Researcher: The target is a phage head closure protein from Staphylococcaceae, possibly just one domain of it, and the binder is an 80-residue minibinder.

Target sequence: MAYHFNTRIEIIEERESEGPEAGGTEQVVIAKPWADIKTMKGTEYDLWQLTANEQPIRFIIRYRKGINTTMEIRYDNKTYNIKSVANDDGKNETITLFASTVQ

Starting binder: MTETEAILLMDDIFDAFLKAEGISPSDADLMVFDPNEPEAENGPFVVLFKDEETIERFKAFKKENYGKVELPIAYRLLPQ

The predicted pose of the binder on its target:
Amino acid sequence: MAYHFNTRIEIIEERESEGPEAGGTEQVVIAKPWADIKTMKGTEYDLWQLTANEQPIRFIIRYRKGINTTMEIRYDNKTYNIKSVANDDGKNETITLFASTVQ
Amino acid sequence: MTETEAILLMDDIFDAFLKAEGISPSDADLMVFDPNEPEAENGPFVVLFKDEETIERFKAFKKENYGKVELPIAYRLLPQ
Repeated sequence: MAYHFNTRIEIIEERESEGPEAGGTEQVVIAKPWADIKTMKGTEYDLWQLTANEQPIRFIIRYRKGINTTMEIRYDNKTYNIKSVANDDGKNETITLFASTVQ
Repeated sequence: MTETEAILLMDDIFDAFLKAEGISPSDADLMVFDPNEPEAENGPFVVLFKDEETIERFKAFKKENYGKVELPIAYRLLPQ
């Protein structure tokens, strides 16, 4: 399986602010991997039951620990929610991130 | 340095080397393992290149440009 990891992305975690501004949140960049970006097929739209306002993208990156569905991806001035994280074939080699736009 | 800061710095060092050498990010790997995973032997940051000459160039690049930064990096060859 050939990948072209040619697009730099940012992985973002929203964290609760610990300072005197209780109840606030902040966005923290936690990683800046290179990704291969794949558009989704029409059948995948149906499977995930995405709305007309959602823009789905599949991001494929090299393995790294600690990525989960509470995180977001910043790419091309858009922020995507991570909907699923798959360790491809369970091999700790690549991770596929299924994500969609955040409005 | 926090774990997040180390990861981001390693991402930046890796990218800077690829740019300096004209290496496609499709031809090199940076992986980040949990320290308790067996793949993390000798460091949770694992850098993979096509040949040992490129590994040695990366080591020299890091020493020259980021020599004051201590990061636990393991080196591997990409599978054939």

What does the site look like?

Modeller: Every structure and outcome here is a computational prediction, and none comes from an assay. The target presents a largely basic surface, with Arg8, Lys32, Arg62, Arg64 and Lys65 alongside the aromatic Trp34 and Tyr63. The binder's first helix lies across the target's Val29 to Trp34, while its first strand pairs with the target's backbone at Tyr63 and Lys65.

Researcher: Is a mutant with F33I and E39A expected to bind the target worse?

Modeller: Yes, worse in the prediction. Both sit in a binder loop. Ile33 still rests against the target's Tyr63, as Phe33 does, but Ala39 cannot make Glu39's hydrogen bond to the target's Asn92. Either the missing ring or the missing bond could be responsible, so we keep the starting design.

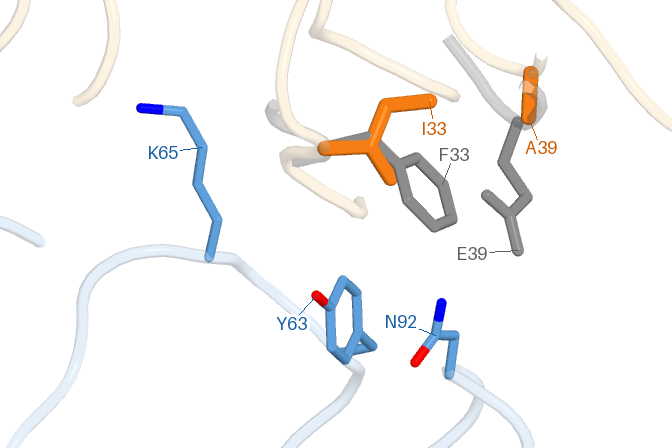
F33I and E39A near the target's Tyr63, Lys65 and Asn92, with old side chains gray, new ones orange and target residues blue. Only one of the repeated predictions is pictured each time, with dashes for its possible hydrogen bonds; the description keeps to bonds found in a majority of the models.

Researcher: Is D29A, in the binder's first strand, likely to harm binding?

Modeller: Yes, it is predicted to be very harmful. Asp29 lies against the target's Arg62 and forms a salt bridge with it. With alanine there, no reliable binding mode emerges, which suggests the starting design leans on that charge pair.

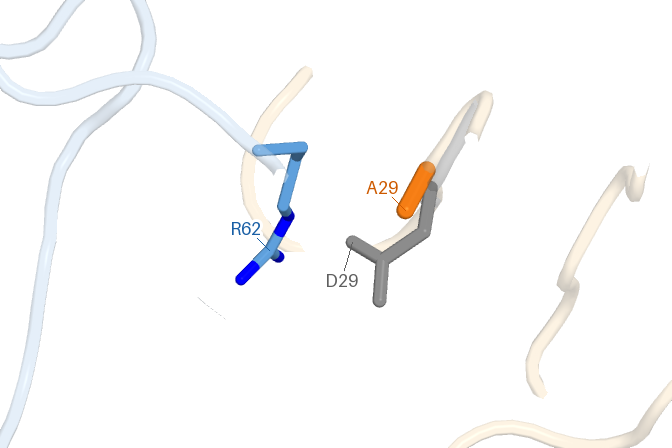
D29A laid onto the earlier design's pose, beside the target's Arg62.

Researcher: Before I put D12E on the order sheet, does it hurt predicted binding?

Modeller: Yes, modelled binding suffers. Asp12, in the first helix, forms salt bridges with the target's Arg8 and Lys32. Glu12 has the same charge but holds no lasting contact, and the binder's Leu8 also loses touch with Lys32. The extra methylene probably puts the carboxylate out of position.

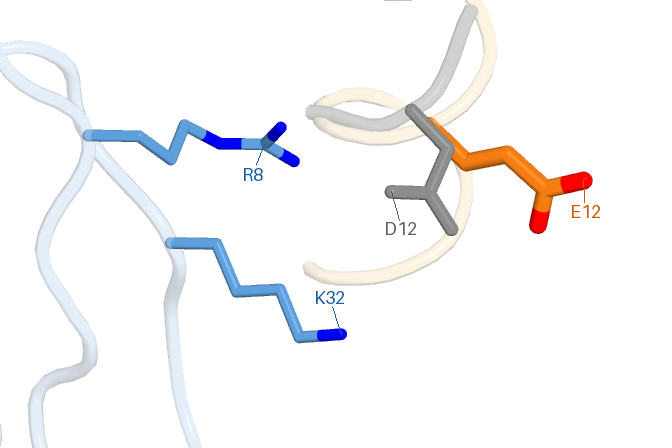
D12E with the target's Arg8 and Lys32.

Researcher: Hypothetically, would D15A make this binder worse or better?

Modeller: Better, by prediction. Asp15, also in the first helix, sits against the target's Arg8 and Trp34 and forms a salt bridge with Arg8. Ala15 only grazes them, so the contacts don't explain the gain. Perhaps alanine steadies the helix, or spares the cost of stripping water from a charge beside tryptophan. This mutant becomes the current lead.

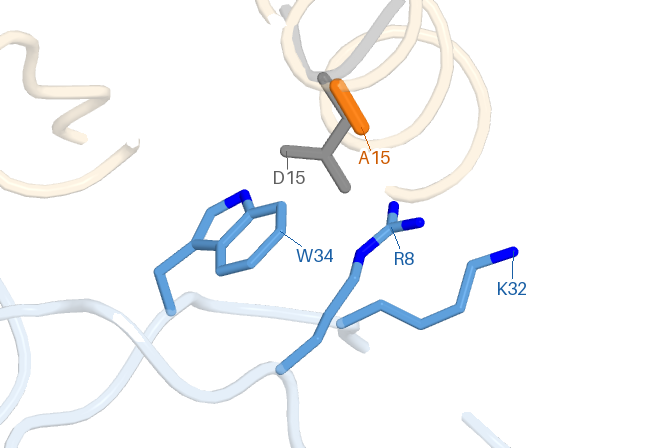
D15A with the target's Arg8, Lys32 and Trp34.

Researcher: Would swapping the current lead for its E53A mutant improve our hit?

Modeller: No, it is computed to be a lateral move. Position 53 is in the binder's second helix, and neither glutamate nor alanine engages the target there. We leave it as it is.

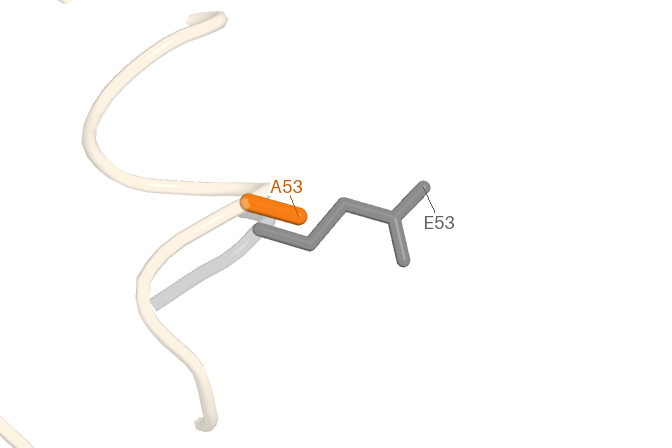
E53A, with no target residue close enough to be drawn.

Researcher: Is the D29S mutant expected to bind worse?

Modeller: Yes, far worse in the prediction, with no dependable placement on the target. Serine is polar, but it is short and uncharged and cannot reproduce Asp29's salt bridge to the target's Arg62. The current lead apparently still needs that pairing.

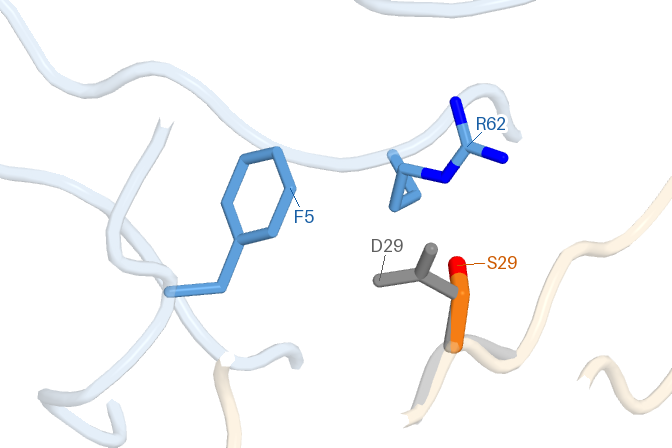
D29S laid onto the earlier design's pose, near the target's Phe5 and Arg62.

Researcher: Are E3Q and M31F together likely to be harmful?

Modeller: Yes, severely so in the model, which finds no convincing complex. Glu3, in the first helix, has a salt bridge to the target's Lys65 that neutral glutamine cannot make. Met31, in the first strand, nestles against the target's Arg62, Tyr63 and Glu93, where phenylalanine would be more rigid. This mutant cannot tell us which change matters.

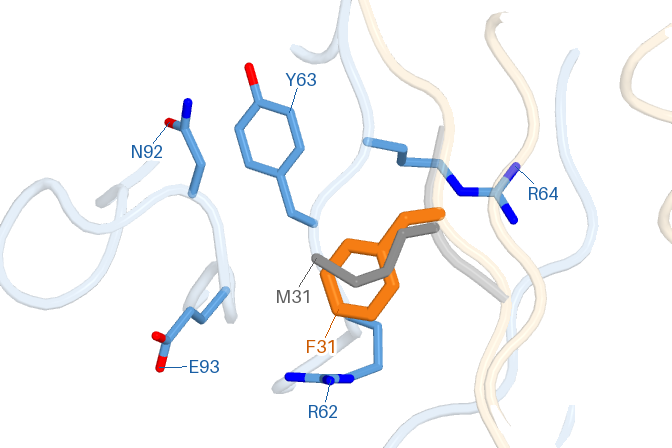
M31F laid onto the earlier design's pose, near the target's Arg62, Tyr63 and Glu93.

Researcher: Before I order D11I, does it hurt binding in the model?

Modeller: Yes, predicted binding suffers badly, and the binder has no trustworthy pose. Asp11, in the first helix, lies against the target's Lys32, hydrogen-bonds to its backbone and forms a salt bridge with Arg64. Its own backbone also bonds to the target's Arg8. Isoleucine offers neither a charge nor a side-chain acceptor, so it probably leaves polar partners unsatisfied.

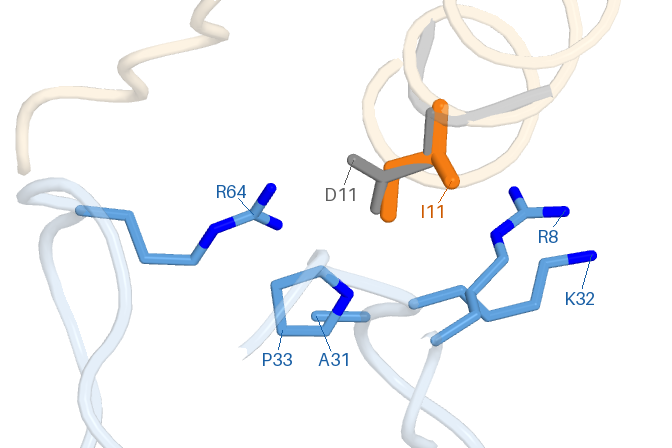
D11I laid onto the earlier design's pose, among the target's Arg8, Lys32 and Arg64.

Researcher: Would L30F make the binder worse or better?

Modeller: Neither, as predicted. Leu30 is in the first strand but only brushes the target's Arg62, Tyr63 and Arg64, and Phe30 does the same. The binder's Val32 gains contact with the target's Lys65, to no evident benefit, so the current lead stands.

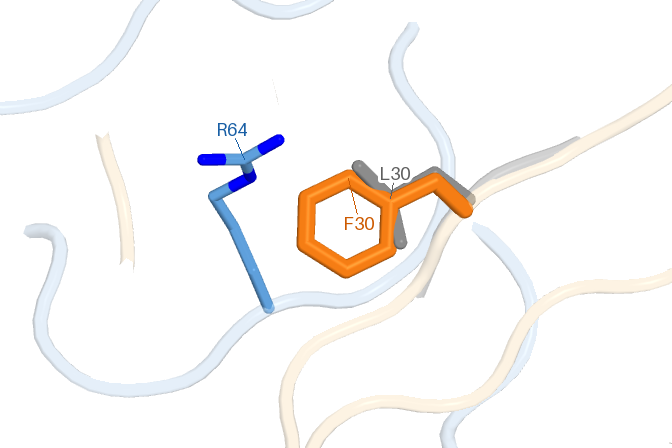
L30F near the target's Arg64.

Researcher: Would moving to the P25L mutant improve our hit?

Modeller: No, it is a large predicted setback. Pro25, in a binder loop, sits against the target's Asn6 and Trp34, and with leucine the complex cannot be placed with confidence. Proline restricts the backbone and offers a compact ring to the tryptophan, and a flexible leucine may lose both advantages.

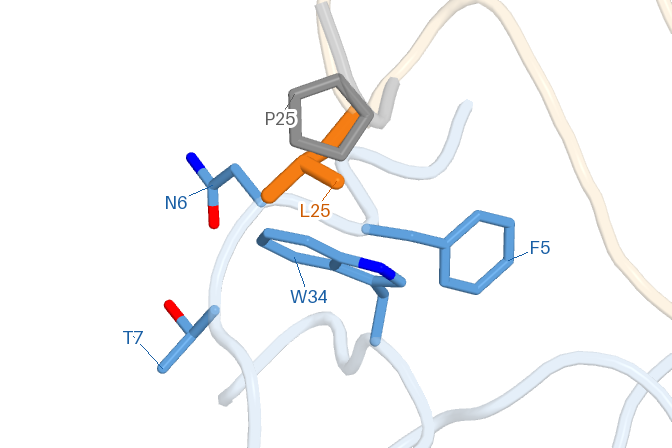
P25L laid onto the earlier design's pose, near the target's Phe5, Asn6 and Trp34.

Researcher: Is the V32A mutant expected to bind worse?

Modeller: Yes, much worse by prediction, with no well-defined bound arrangement. Val32, in the first strand, makes backbone hydrogen bonds to the target's Tyr63 and Lys65 and leans on Arg64. Alanine could make the same backbone bonds, so I infer that the branched side chain matters, both for packing and for favoring a strand.

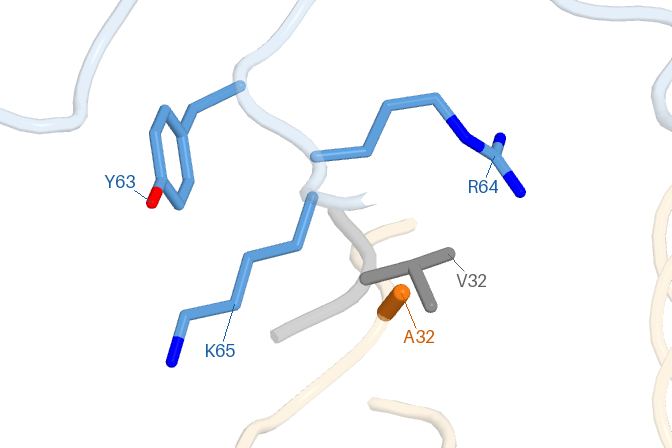
V32A with the target's Tyr63, Arg64 and Lys65.

Researcher: Is the combination of I7T and E39Q likely to be harmful?

Modeller: No, it is predicted to be beneficial. Ile7, in the first helix, only skims the target's Ile30, Ala31 and Arg64, and Thr7 skims Ile30 and Arg64. In the loop, Gln39 trades Glu39's hydrogen bond to the target's Asn92 for glancing contact with Lys91 and Asn92. That doesn't explain the gain, and neither change can take the credit alone. Both join D15A in the current lead.

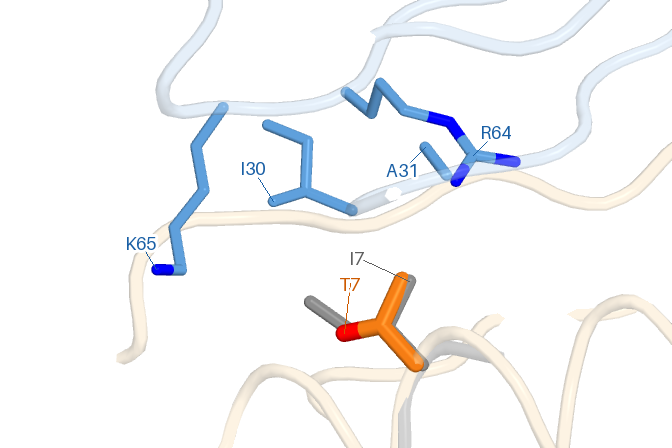
I7T near the target's Ile30, Ala31 and Arg64.

Researcher: Before M31F with E53A goes on the order sheet, does the pair hurt predicted binding?

Modeller: No, it is essentially neutral in the model. Phe31 covers the same target residues as Met31, namely Arg62, Tyr63 and Glu93, and position 53 remains out of contact. Neither change is carried forward.

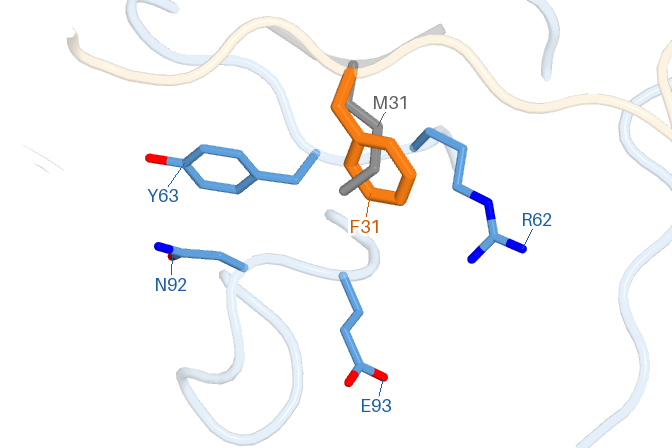
M31F with the target's Arg62, Tyr63, Asn92 and Glu93.

Researcher: And would M31F alone make the binder worse or better?

Modeller: Neither better nor worse, computationally. The ring again takes over methionine's contacts. The binder's Ala15 also settles against the target's Trp34, and its Ser26 hydrogen-bonds to Asn6, without a net gain. This casts suspicion on E3Q in the earlier pairing, although that mutant lacks I7T and E39Q, so the comparison is imperfect.

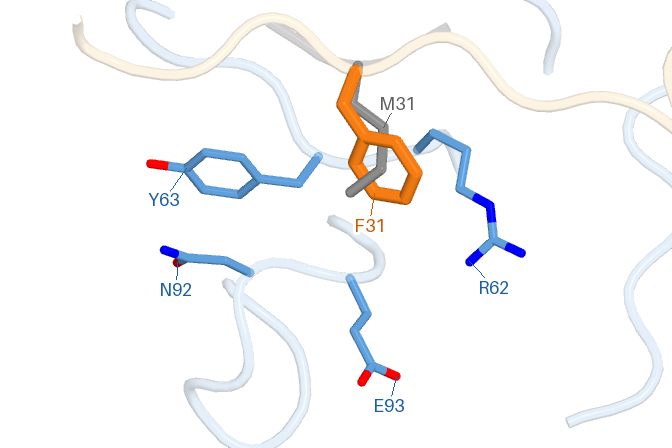
M31F on its own, beside the target's Arg62, Tyr63 and Glu93.

Researcher: Would swapping the current lead for the P25F mutant be an improvement?

Modeller: No, a major setback is predicted. Phe25 still meets the target's Asn6 and Trp34, and the binder's Ala15 gains contact with Trp34. However, the binder's Ser26 loses its hydrogen bond to the backbone of the target's Phe5, and Met31 slips off the target's Tyr63. Together with P25L, this suggests that proline shapes the loop in a way larger hydrophobic residues cannot.

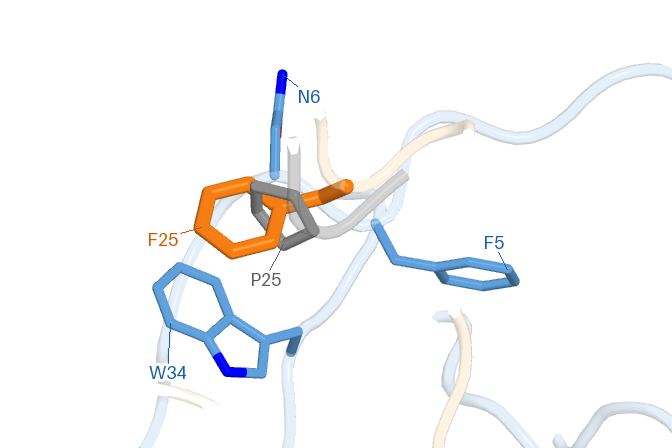
P25F with the target's Phe5, Asn6 and Trp34.

Researcher: Is D29A, made on the current lead, expected to bind worse?

Modeller: No, here it is predicted to bind better. Ala29 gives up the salt bridge but stays against the target's Arg62, and the backbone of the binder's Ala28 gains a hydrogen bond to that arginine. Alanine and serine both fare very badly here in earlier designs, which lack I7T and E39Q. Possibly the interface is now secure enough to do without the charge pair and let the backbone engage. D29A joins the current lead.

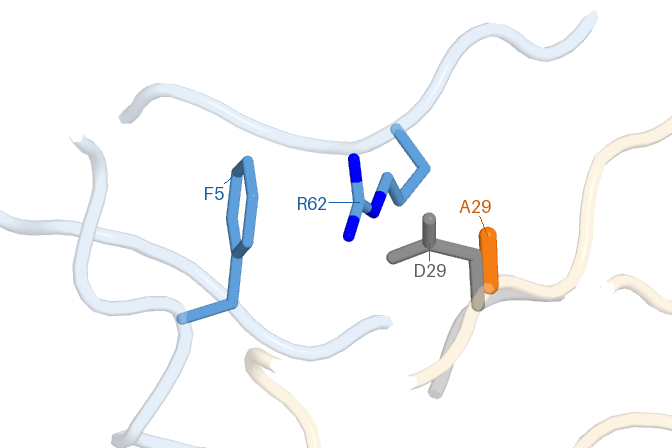
D29A near the target's Phe5 and Arg62.

Researcher: Is L8Y likely to be harmful?

Modeller: Yes, the prediction is strongly unfavorable and yields no credible pose. Leu8, in the first helix, fits against the target's Val29, Ile30, Ala31 and Lys32. Tyrosine is longer, flat and tipped with a hydroxyl, and it probably cannot fit that close-packed patch.

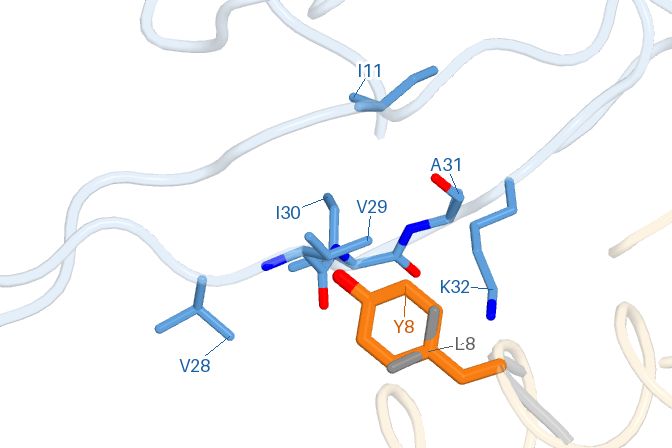
L8Y laid onto the earlier design's pose, against the target's Val29, Ile30, Ala31 and Lys32.

Researcher: Before I order M31F with D29A now in place, does it hurt predicted binding?

Modeller: No, it comes out essentially neutral. Phe31 keeps methionine's contacts with the target's Arg62, Tyr63 and Glu93, while the binder's Glu37 stops packing against Tyr63. The ring seems to fit without adding anything, so Met31 stays.

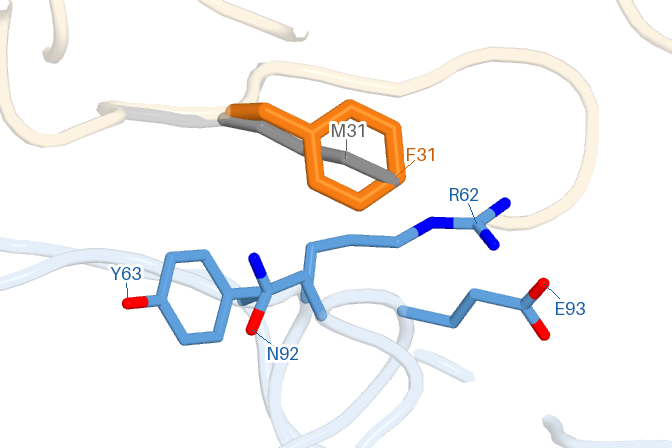
M31F in the design carrying D29A, with the target's Arg62, Tyr63 and Glu93.

Researcher: Which design comes out best overall?

Modeller: The one carrying I7T, D15A, D29A and E39Q. It is predicted to bind far better than the starting design, with a confidently modelled interface.

Final binder: MTETEATLLMDDIFAAFLKAEGISPSDAALMVFDPNEPQAENGPFVVLFKDEETIERFKAFKKENYGKVELPIAYRLLPQ

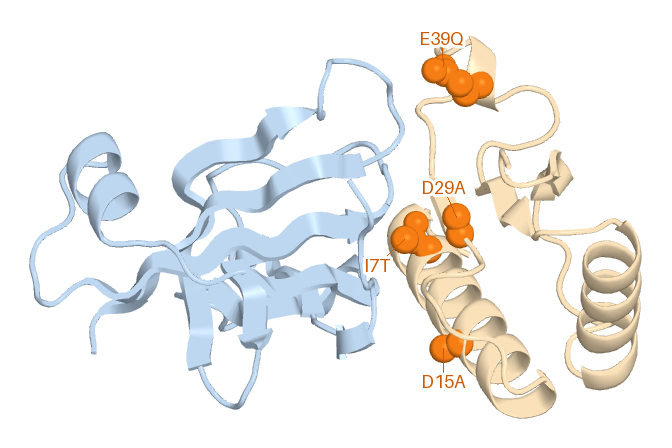
The final complex, with the target pale blue, the binder pale orange and side chains that differ from the start as orange spheres.

Researcher: So what does this target want from a binder?

Modeller: The predictions favor selectively placed acids along the binder's first helix. Keep Asp11 for the target's Arg64 and Lys32 backbone, and the short Asp12 for Arg8 and Lys32. Glu3, facing the target's Lys65, is prudent to keep, though it is never changed alone.

They also favor closely fitting nonpolar side chains on the binder: Leu8 against the target's Val29 to Lys32, Pro25 against Trp34, and a branched Val32 where the strand pairs with Tyr63 and Lys65. Binder position 31 accepts methionine or phenylalanine in the later designs, and the changes at 30 and 53 make little difference.

Avoid bulkier residues at binder positions 8 and 25, a hydrophobic one at 11, a longer acid at 12 and a smaller side chain at 32. Avoid assuming, too, that a basic target rewards every salt bridge. The predictions prefer alanine at 15, and also at 29, but there only in the design that already carries Thr7, Ala15 and Gln39.